# Mutating a minibinder against an InsJ-like helix-turn-helix protein

The target is the insertion element IS150 protein InsJ-like helix-turn-helix domain-containing protein.

Target sequence: MAIINEITMDIVKNAEDGESINSLASKIGFAYSAVYRWISELERYGVISLIRKGNKNVIKINKNLIYKKFKELNDAVSVIEKDNIFWNLVKTLKLRMRFAKGTAATIWTKGSFITGDFYDRIYFLEVEKKDIGNLKKALKKEGIAYTEGELSNKRPLAWVIEKENLKIEKKEGLPIMPLEELVEWCNGLYLENILEQLNLLYNLGLDVRYSEVSTNV

Starting binder sequence: SSESFLDGEVSPEIKKYIRKVVKEKISDLLKNNPKYRKLSKEQKMEYMMFKKQGKVVEKAKKEFGIDDSIEVIRLRMAVLIEIHKVFKE

In silico complex, binder last:
Amino acid sequence: MAIINEITMDIVKNAEDGESINSLASKIGFAYSAVYRWISELERYGVISLIRKGNKNVIKINKNLIYKKFKELNDAVSVIEKDNIFWNLVKTLKLRMRFAKGTAATIWTKGSFITGDFYDRIYFLEVEKKDIGNLKKALKKEGIAYTEGELSNKRPLAWVIEKENLKIEKKEGLPIMPLEELVEWCNGLYLENILEQLNLLYNLGLDVRYSEVSTNV
Amino acid sequence: SSESFLDGEVSPEIKKYIRKVVKEKISDLLKNNPKYRKLSKEQKMEYMMFKKQGKVVEKAKKEFGIDDSIEVIRLRMAVLIEIHKVFKE
Repeated sequence: MAIINEITMDIVKNAEDGESINSLASKIGFAYSAVYRWISELERYGVISLIRKGNKNVIKINKNLIYKKFKELNDAVSVIEKDNIFWNLVKTLKLRMRFAKGTAATIWTKGSFITGDFYDRIYFLEVEKKDIGNLKKALKKEGIAYTEGELSNKRPLAWVIEKENLKIEKKEGLPIMPLEELVEWCNGLYLENILEQLNLLYNLGLDVRYSEVSTNV
Repeated sequence: SSESFLDGEVSPEIKKYIRKVVKEKISDLLKNNPKYRKLSKEQKMEYMMFKKQGKVVEKAKKEFGIDDSIEVIRLRMAVLIEIHKVFKE
């Protein structure tokens, strides 16, 4: 059985010095015997030591190289978990907001064109002024980082843009800018590759003359 | 929690270089690109963010010898933020 698994990841993420195995098992939601078994394996790799204190064993955390690698892996998994929380949060909140820009382009093209920002888990949300405070509060409650332009390396990152009089469509339960507004945005910025994908997918009837260069045809 | 592989900022030196390259690209576009000149201020910022961000990132990667994937992620965000700052000023 591989030493890197769901139980060992949770043990290393959540264990505290001086904690009993029973306390840890209760905290992470696994059976005592399973947690004990995997702590024994982590002890073989020096990540944890069991210290006898009275009639029970308590946990000592050894922050060696292997411990550090567990923490790095847990941090990476946390980004993915927060990403899932973010998408579900946006689906369930009843706020005047919508996905826009590169995020809307990626969603509308169904991932056939993935913008660099979307790939990096940076998501653009337009939100009406009356709801911007509630959006920020909801994101903060779930530990999801947001920005209005300030530097942040946290991921996922919600880039929040105040915008009034939003027209809000739904695509797969996600609040999103209307396709026609996305097309106008792309046209105005000369984003021809995105336009070509949208035209193909939705039969928009966009004229080839937008991409036309003076030719013999 | 701290996401260690995504935490951290680019150095002040990298930030200053990014800002310089962003301003150079904007100046070049204003001089040489009639389509860019017709754009509103907001559209000019968005053009930089959605069409030119990659070019700025590649210049910074070469200037500072950055090829580590975590450092590249930090660099990508730093470029977007500096673009946004330049247009807010």

All structures and binding effects described here come from computation rather than measurement.

## Trial 1: R76K

The interaction between the target and the R76K variant is predicted to benefit. In binder helix 4, arginine forms a salt bridge with target D120. Lysine instead pairs with target D117 and rests against Y119. The pose shifts: binder I81 gains contact with target S152, while binder E46 gains packing against target K101 but loses its hydrogen bond to W185. The charge is conserved, so the advantage may lie in how the slimmer side chain lets the binder settle. R76K enters the parent sequence, the best design so far.

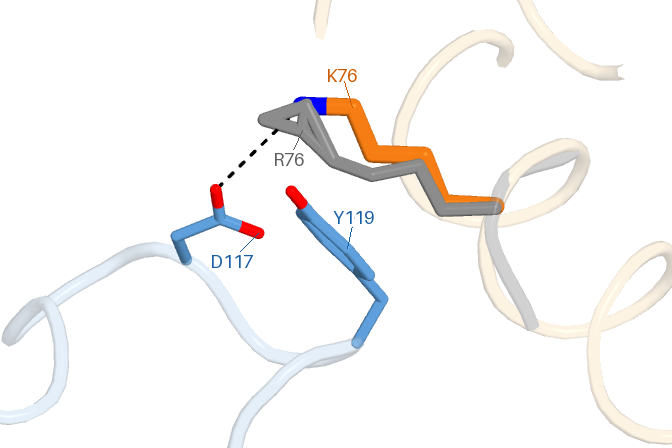
R76K near target D117 and Y119, with the old binder laid onto the new pose, the old side chain gray, the new one orange and target residues blue. In every panel, a dashed line is a polar contact in that particular model; some don't hold up in repeat predictions, and the text doesn't count them.

## Trial 2: V10P

Binding-wise, the V10P variant is essentially unchanged in the model. Neither residue makes steady contact with the target from this binder loop, and proline's backbone restraint brings no evident advantage. The parent sequence keeps V10.

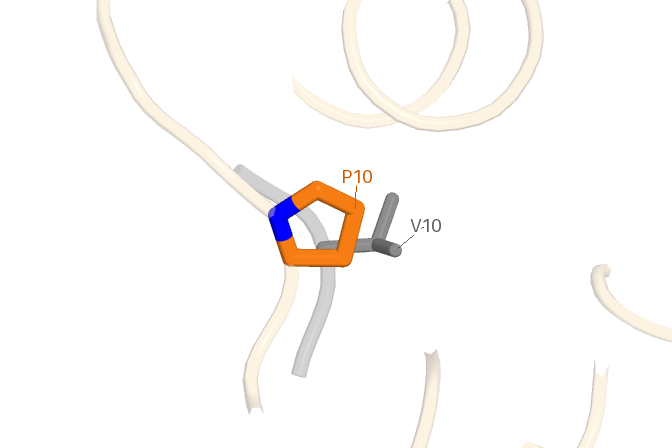
V10P, with no target residue near enough to be drawn.

## Trial 3: L6I

Modeling suggests that, upon L6I, the binder retains its affinity. Leucine in this loop grazes target F118, whereas isoleucine grazes V79. Binder I81 gains contact with target N153, but exchanging one marginal hydrophobic contact for another appears to matter little. L6 stays.

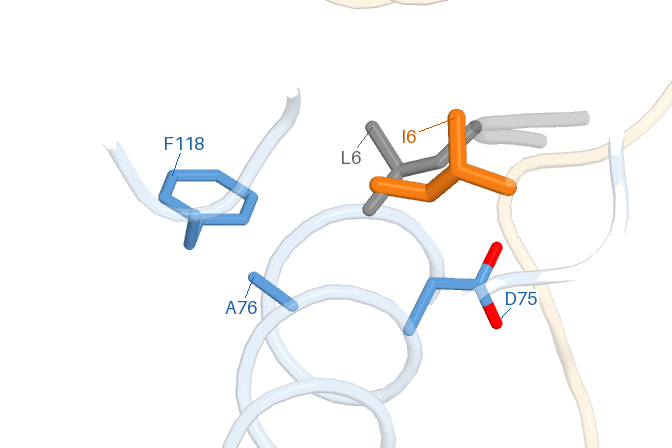
L6I beside target D75, A76 and F118.

## Trial 4: Y47F

The Y47F variant is predicted to bind much less tightly than the parent sequence. Tyrosine in binder helix 3 only brushes target L189, and phenylalanine packs more fully against it. However, the pose shifts. Binder F50 and K76 gain contacts, while the hydrogen bond from binder S4 to target D75 and the salt bridge from binder E42 to target K101 disappear. The hydroxyl may help maintain the original arrangement, although no observed bond in the model explains how. Y47 is retained.

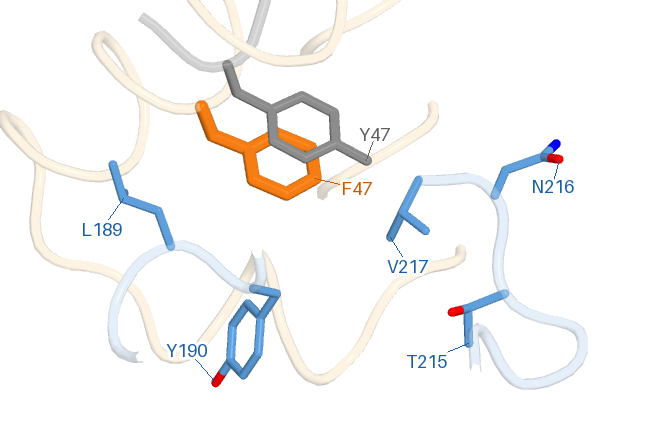
Y47F with target L189, Y190, T215, N216 and V217.

## Trial 5: F5H

The modeled interaction between the target and the F5H variant suffers. Both loop residues lie against target E72 and hydrogen-bond through their backbone to D75. With histidine, the pose shifts, binder K76 loses its salt bridge to target D117, and binder D68 approaches the like-charged target E72. A more polar ring may seat this loop less well against the target helix. The mutation is discarded.

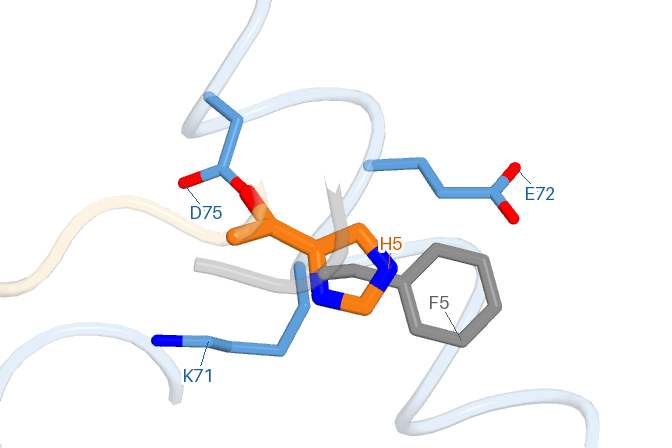
F5H next to target K71, E72 and D75.

## Trial 6: E3W

Binding-wise, the E3W variant is predicted to be impaired. Glutamate makes only glancing contact with target D75, and the much larger tryptophan does no more. Meanwhile, binder S4 loses its hydrogen bond to target D75, and binder I70 loses contact with target E72. The indole seems to disturb this loop without finding a surface to bury against. E3 remains.

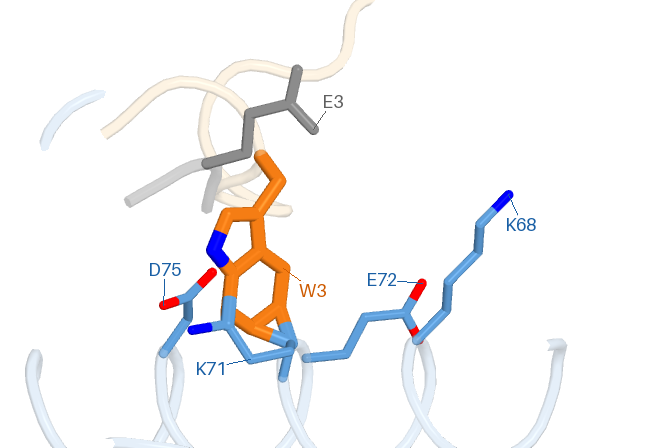
E3W near target K68, K71, E72 and D75.

## Trial 7: H84N

Upon H84N, the binder gains predicted affinity. Histidine in binder helix 4 hydrogen-bonds to the backbone of target G149 and touches L151 and W159. Asparagine gives up W159 but bonds to the backbone of both G149 and L151, still resting against the latter. Its compact amide, both donor and acceptor, plausibly suits the exposed peptide groups of this target loop. Binder I81 also gains contact with target N153, and binder K88 with target G149. H84N joins R76K in the parent sequence.

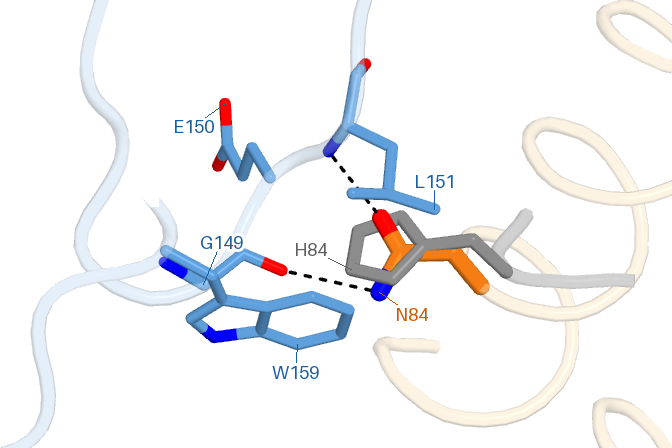
H84N with target G149, E150, L151 and W159.

## Trial 8: M77T

The M77T variant is expected to bind less tightly than the parent sequence. Methionine in binder helix 4 lies against target N153 and R155. Threonine touches target S152 and N153 and hydrogen-bonds to N153 and R155. The pose shifts, adding some contacts but separating binder E42 from target K101, binder M45 from target W159, and binder I81 from target S152. The new hydrogen bonds apparently fail to repay these losses, and a β-branched residue may also suit the helix less well. M77 is kept.

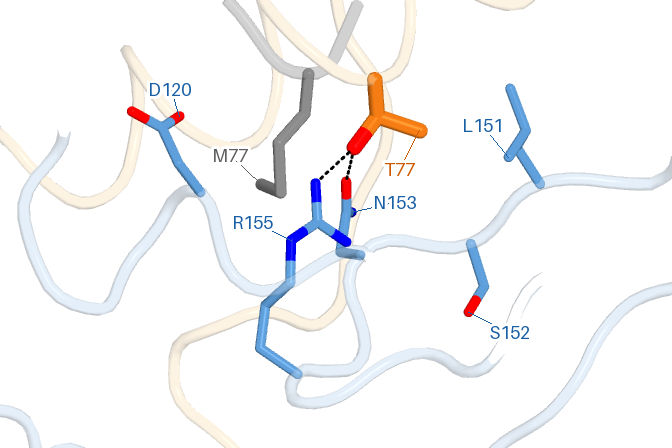
M77T among target D120, L151, S152, N153 and R155.

## Trial 9: I81T

The interaction between the target and the I81T variant is predicted to suffer severely. From binder helix 4, isoleucine nestles against target L151, S152 and N153, whereas threonine just skims L151. Both are β-branched, so the likely cause is the loss of nonpolar bulk against the target loop. The mutation is not carried forward.

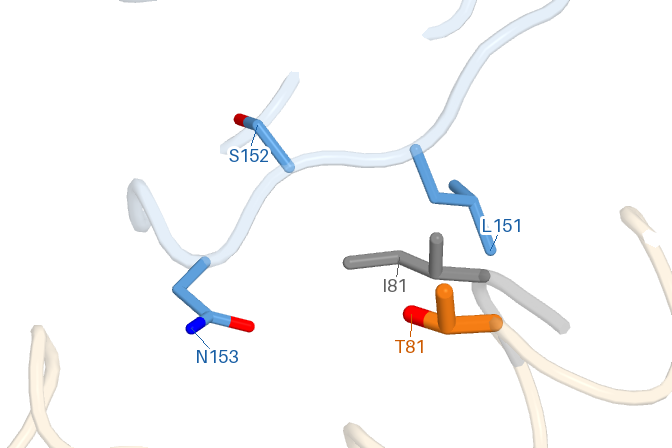
I81T facing target L151, S152 and N153.

## Trial 10: I81F

Binding-wise, the I81F variant is impaired in the model. Phenylalanine keeps the contact with target L151 but meets G149 and E150 instead of S152 and N153. The pose shifts, and binder K88 loses contact with target G149. Together with the larger penalty for threonine, this suggests that the site needs hydrophobic bulk of a particular shape. I81 stays.

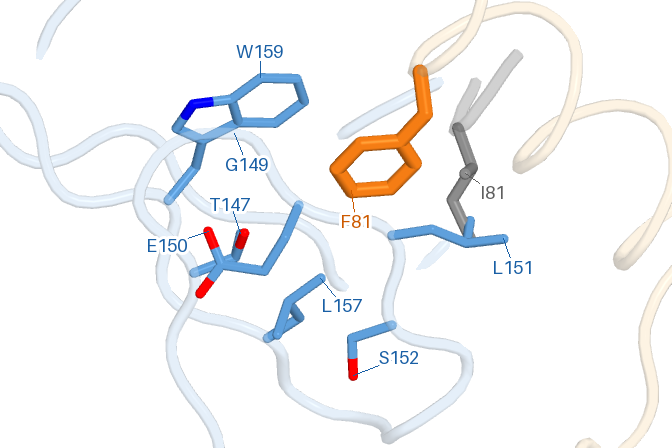
I81F with target T147, G149, E150, L151, S152, L157 and W159.

## Trial 11: S2N

Modeling suggests that, upon S2N, the binder keeps about the same affinity. Neither small polar residue engages the target consistently from this terminal loop. The parent sequence keeps S2.

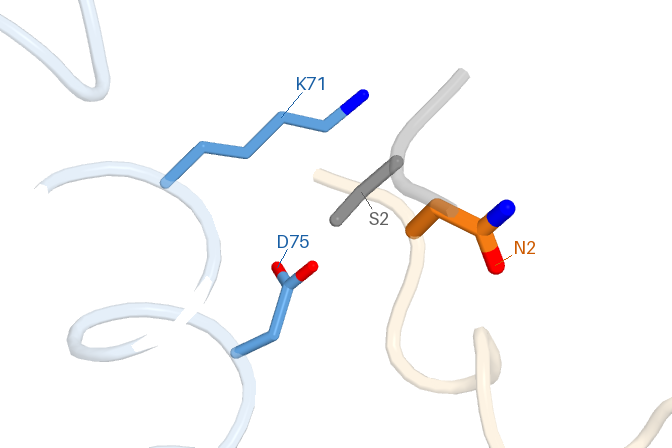
S2N near target K71 and D75.

## Trial 12: K52E

The K52E variant is predicted to bind about as tightly as the parent sequence. Although it sits in binder helix 3, neither side chain has a steady target partner, which may explain why charge reversal is tolerated. New contacts of binder L6 with target V79 and binder L80 with target D120 bring no clear gain. K52 remains.

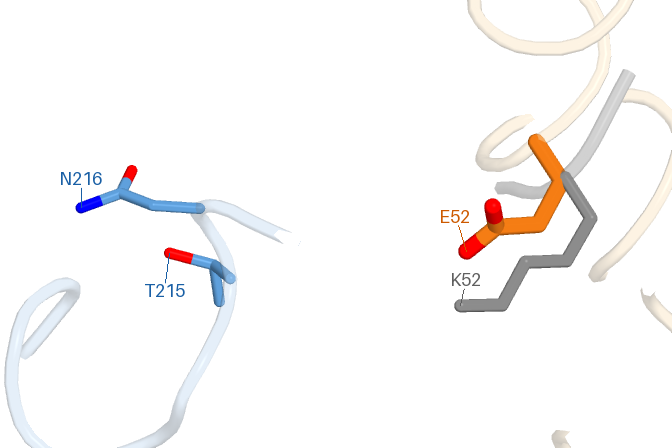
K52E near target T215 and N216.

## Trial 13: G8Q

The computed interaction between the target and the G8Q variant is essentially unaffected. Both loop residues make only marginal contact with target N153, so the added side chain appears to find no useful partner. G8 is retained.

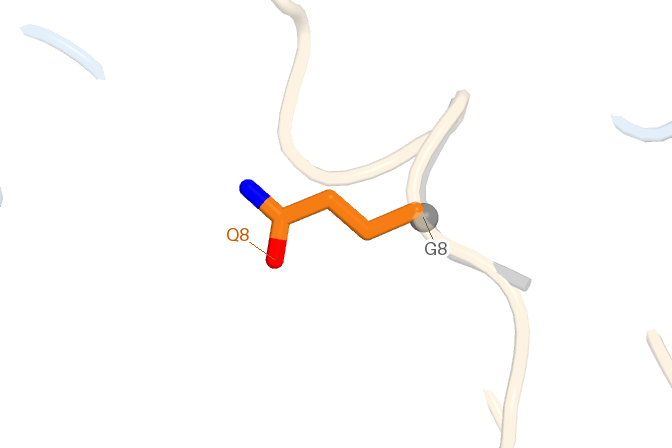
G8Q, with no target residue within drawing range.

## Trial 14: E46R

Binding-wise, the E46R variant is predicted to be severely impaired. Glutamate in binder helix 3 lies against target K101 and L189 and forms a salt bridge with K101. With arginine, the complex cannot be placed reliably, so its contacts are unknown. A reasonable inference is that a bulkier, positive side chain turns attraction to the lysine into repulsion. E46 is kept.

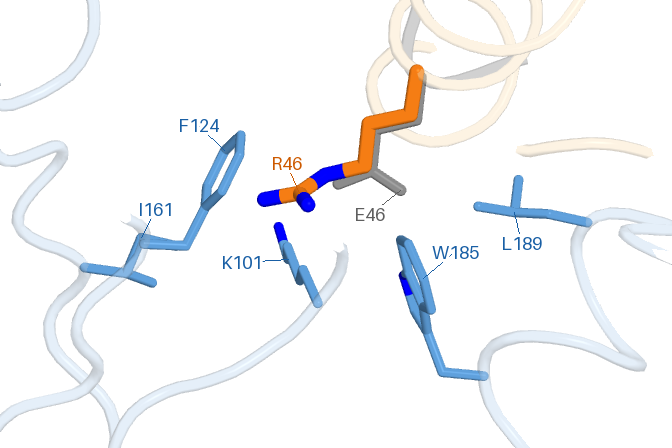
E46R, laid onto the earlier design's pose, with target K101, F124, I161, W185 and L189.

## Trial 15: F5L

Upon F5L, the binder is expected to retain its affinity. Leucine loses phenylalanine's packing against target D75 but preserves the backbone hydrogen bond to it and the contact with E72. Binder F50 gains contact with target L191. Since leucine is tolerated where histidine is not, nonpolar character seems more important here than a ring. With no clear gain, F5 stays.

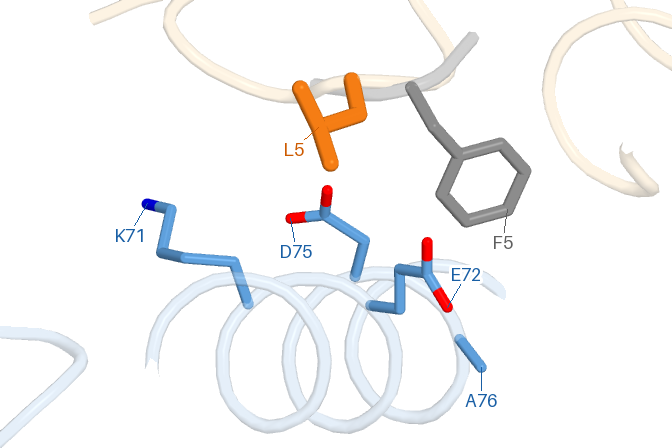
F5L beside target K71, E72, D75 and A76.

## Trial 16: N84Y

The N84Y variant is predicted to bind far less tightly than the parent sequence. Tyrosine rests against target G149 and W159 but forfeits asparagine's hydrogen bonds to the G149 and L151 backbone. The pose shifts. Binder Y47 and F50 gain contacts, but binder I81 leaves target S152 and N153, and binder M45 leaves target W159. The preference for asparagine over histidine, and its large advantage over tyrosine, suggest that backbone recognition matters more here than aromatic packing. N84 remains.

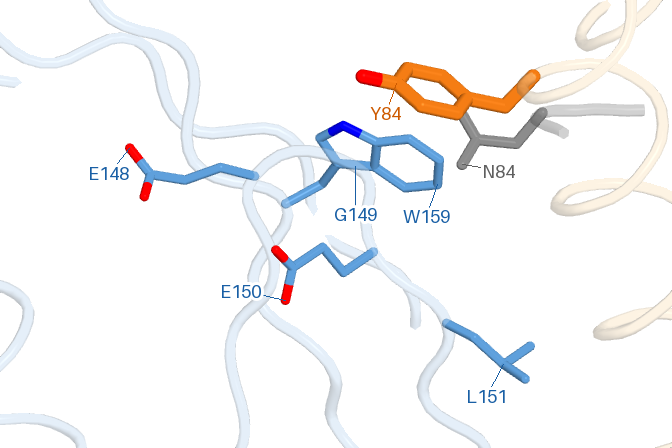
N84Y with target E148, G149, E150, L151 and W159.

## The final design

The best design carries R76K and H84N. Its predicted binding is far better than that of the starting sequence, and its interface is modeled with confidence.

Final binder sequence: SSESFLDGEVSPEIKKYIRKVVKEKISDLLKNNPKYRKLSKEQKMEYMMFKKQGKVVEKAKKEFGIDDSIEVIRLKMAVLIEINKVFKE

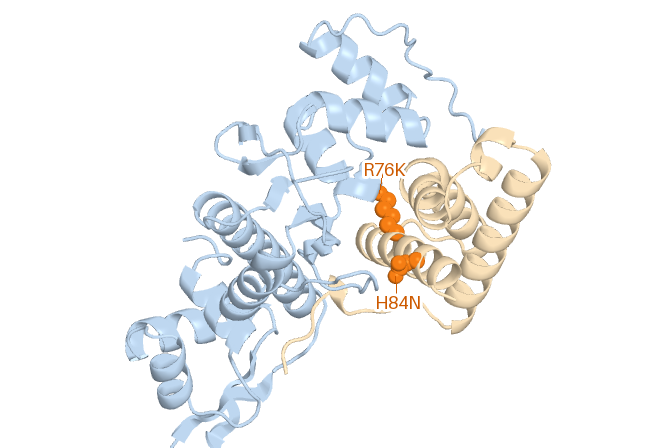
The final complex, with the target pale blue, the binder pale orange and the side chains that differ from the start as orange spheres.

## What this target wants from a binder

Along the target loop from G149 to R155, the predictions favor close fit from binder helix 4: a compact amide at 84 to bond with the backbone, isoleucine at 81, and methionine over threonine at 77. At binder position 76, they favor lysine over arginine, although its salt bridge is not a steady feature of the final model.

In binder helix 3, they favor glutamate at 46 opposite target K101 and tyrosine at 47 near target L189 and Y190. Binder E42 also pairs with target K101, binder M45 and M49 cover target W159, binder F50 meets target F124 and W185, and binder K51 pairs with target E192. These positions were not mutated, so their importance is inferred from contacts alone.

Binder position 5 appears to need a nonpolar side chain, either phenylalanine or leucine, while the substitutions tried at 2, 6, 8, 10 and 52 make little difference. The predictions most strongly disfavor arginine at 46, phenylalanine at 47, threonine at 81 and tyrosine at 84, and also weigh against tryptophan at 3, histidine at 5 and phenylalanine at 81. They favor a new local contact only when the rest of the interface remains well seated.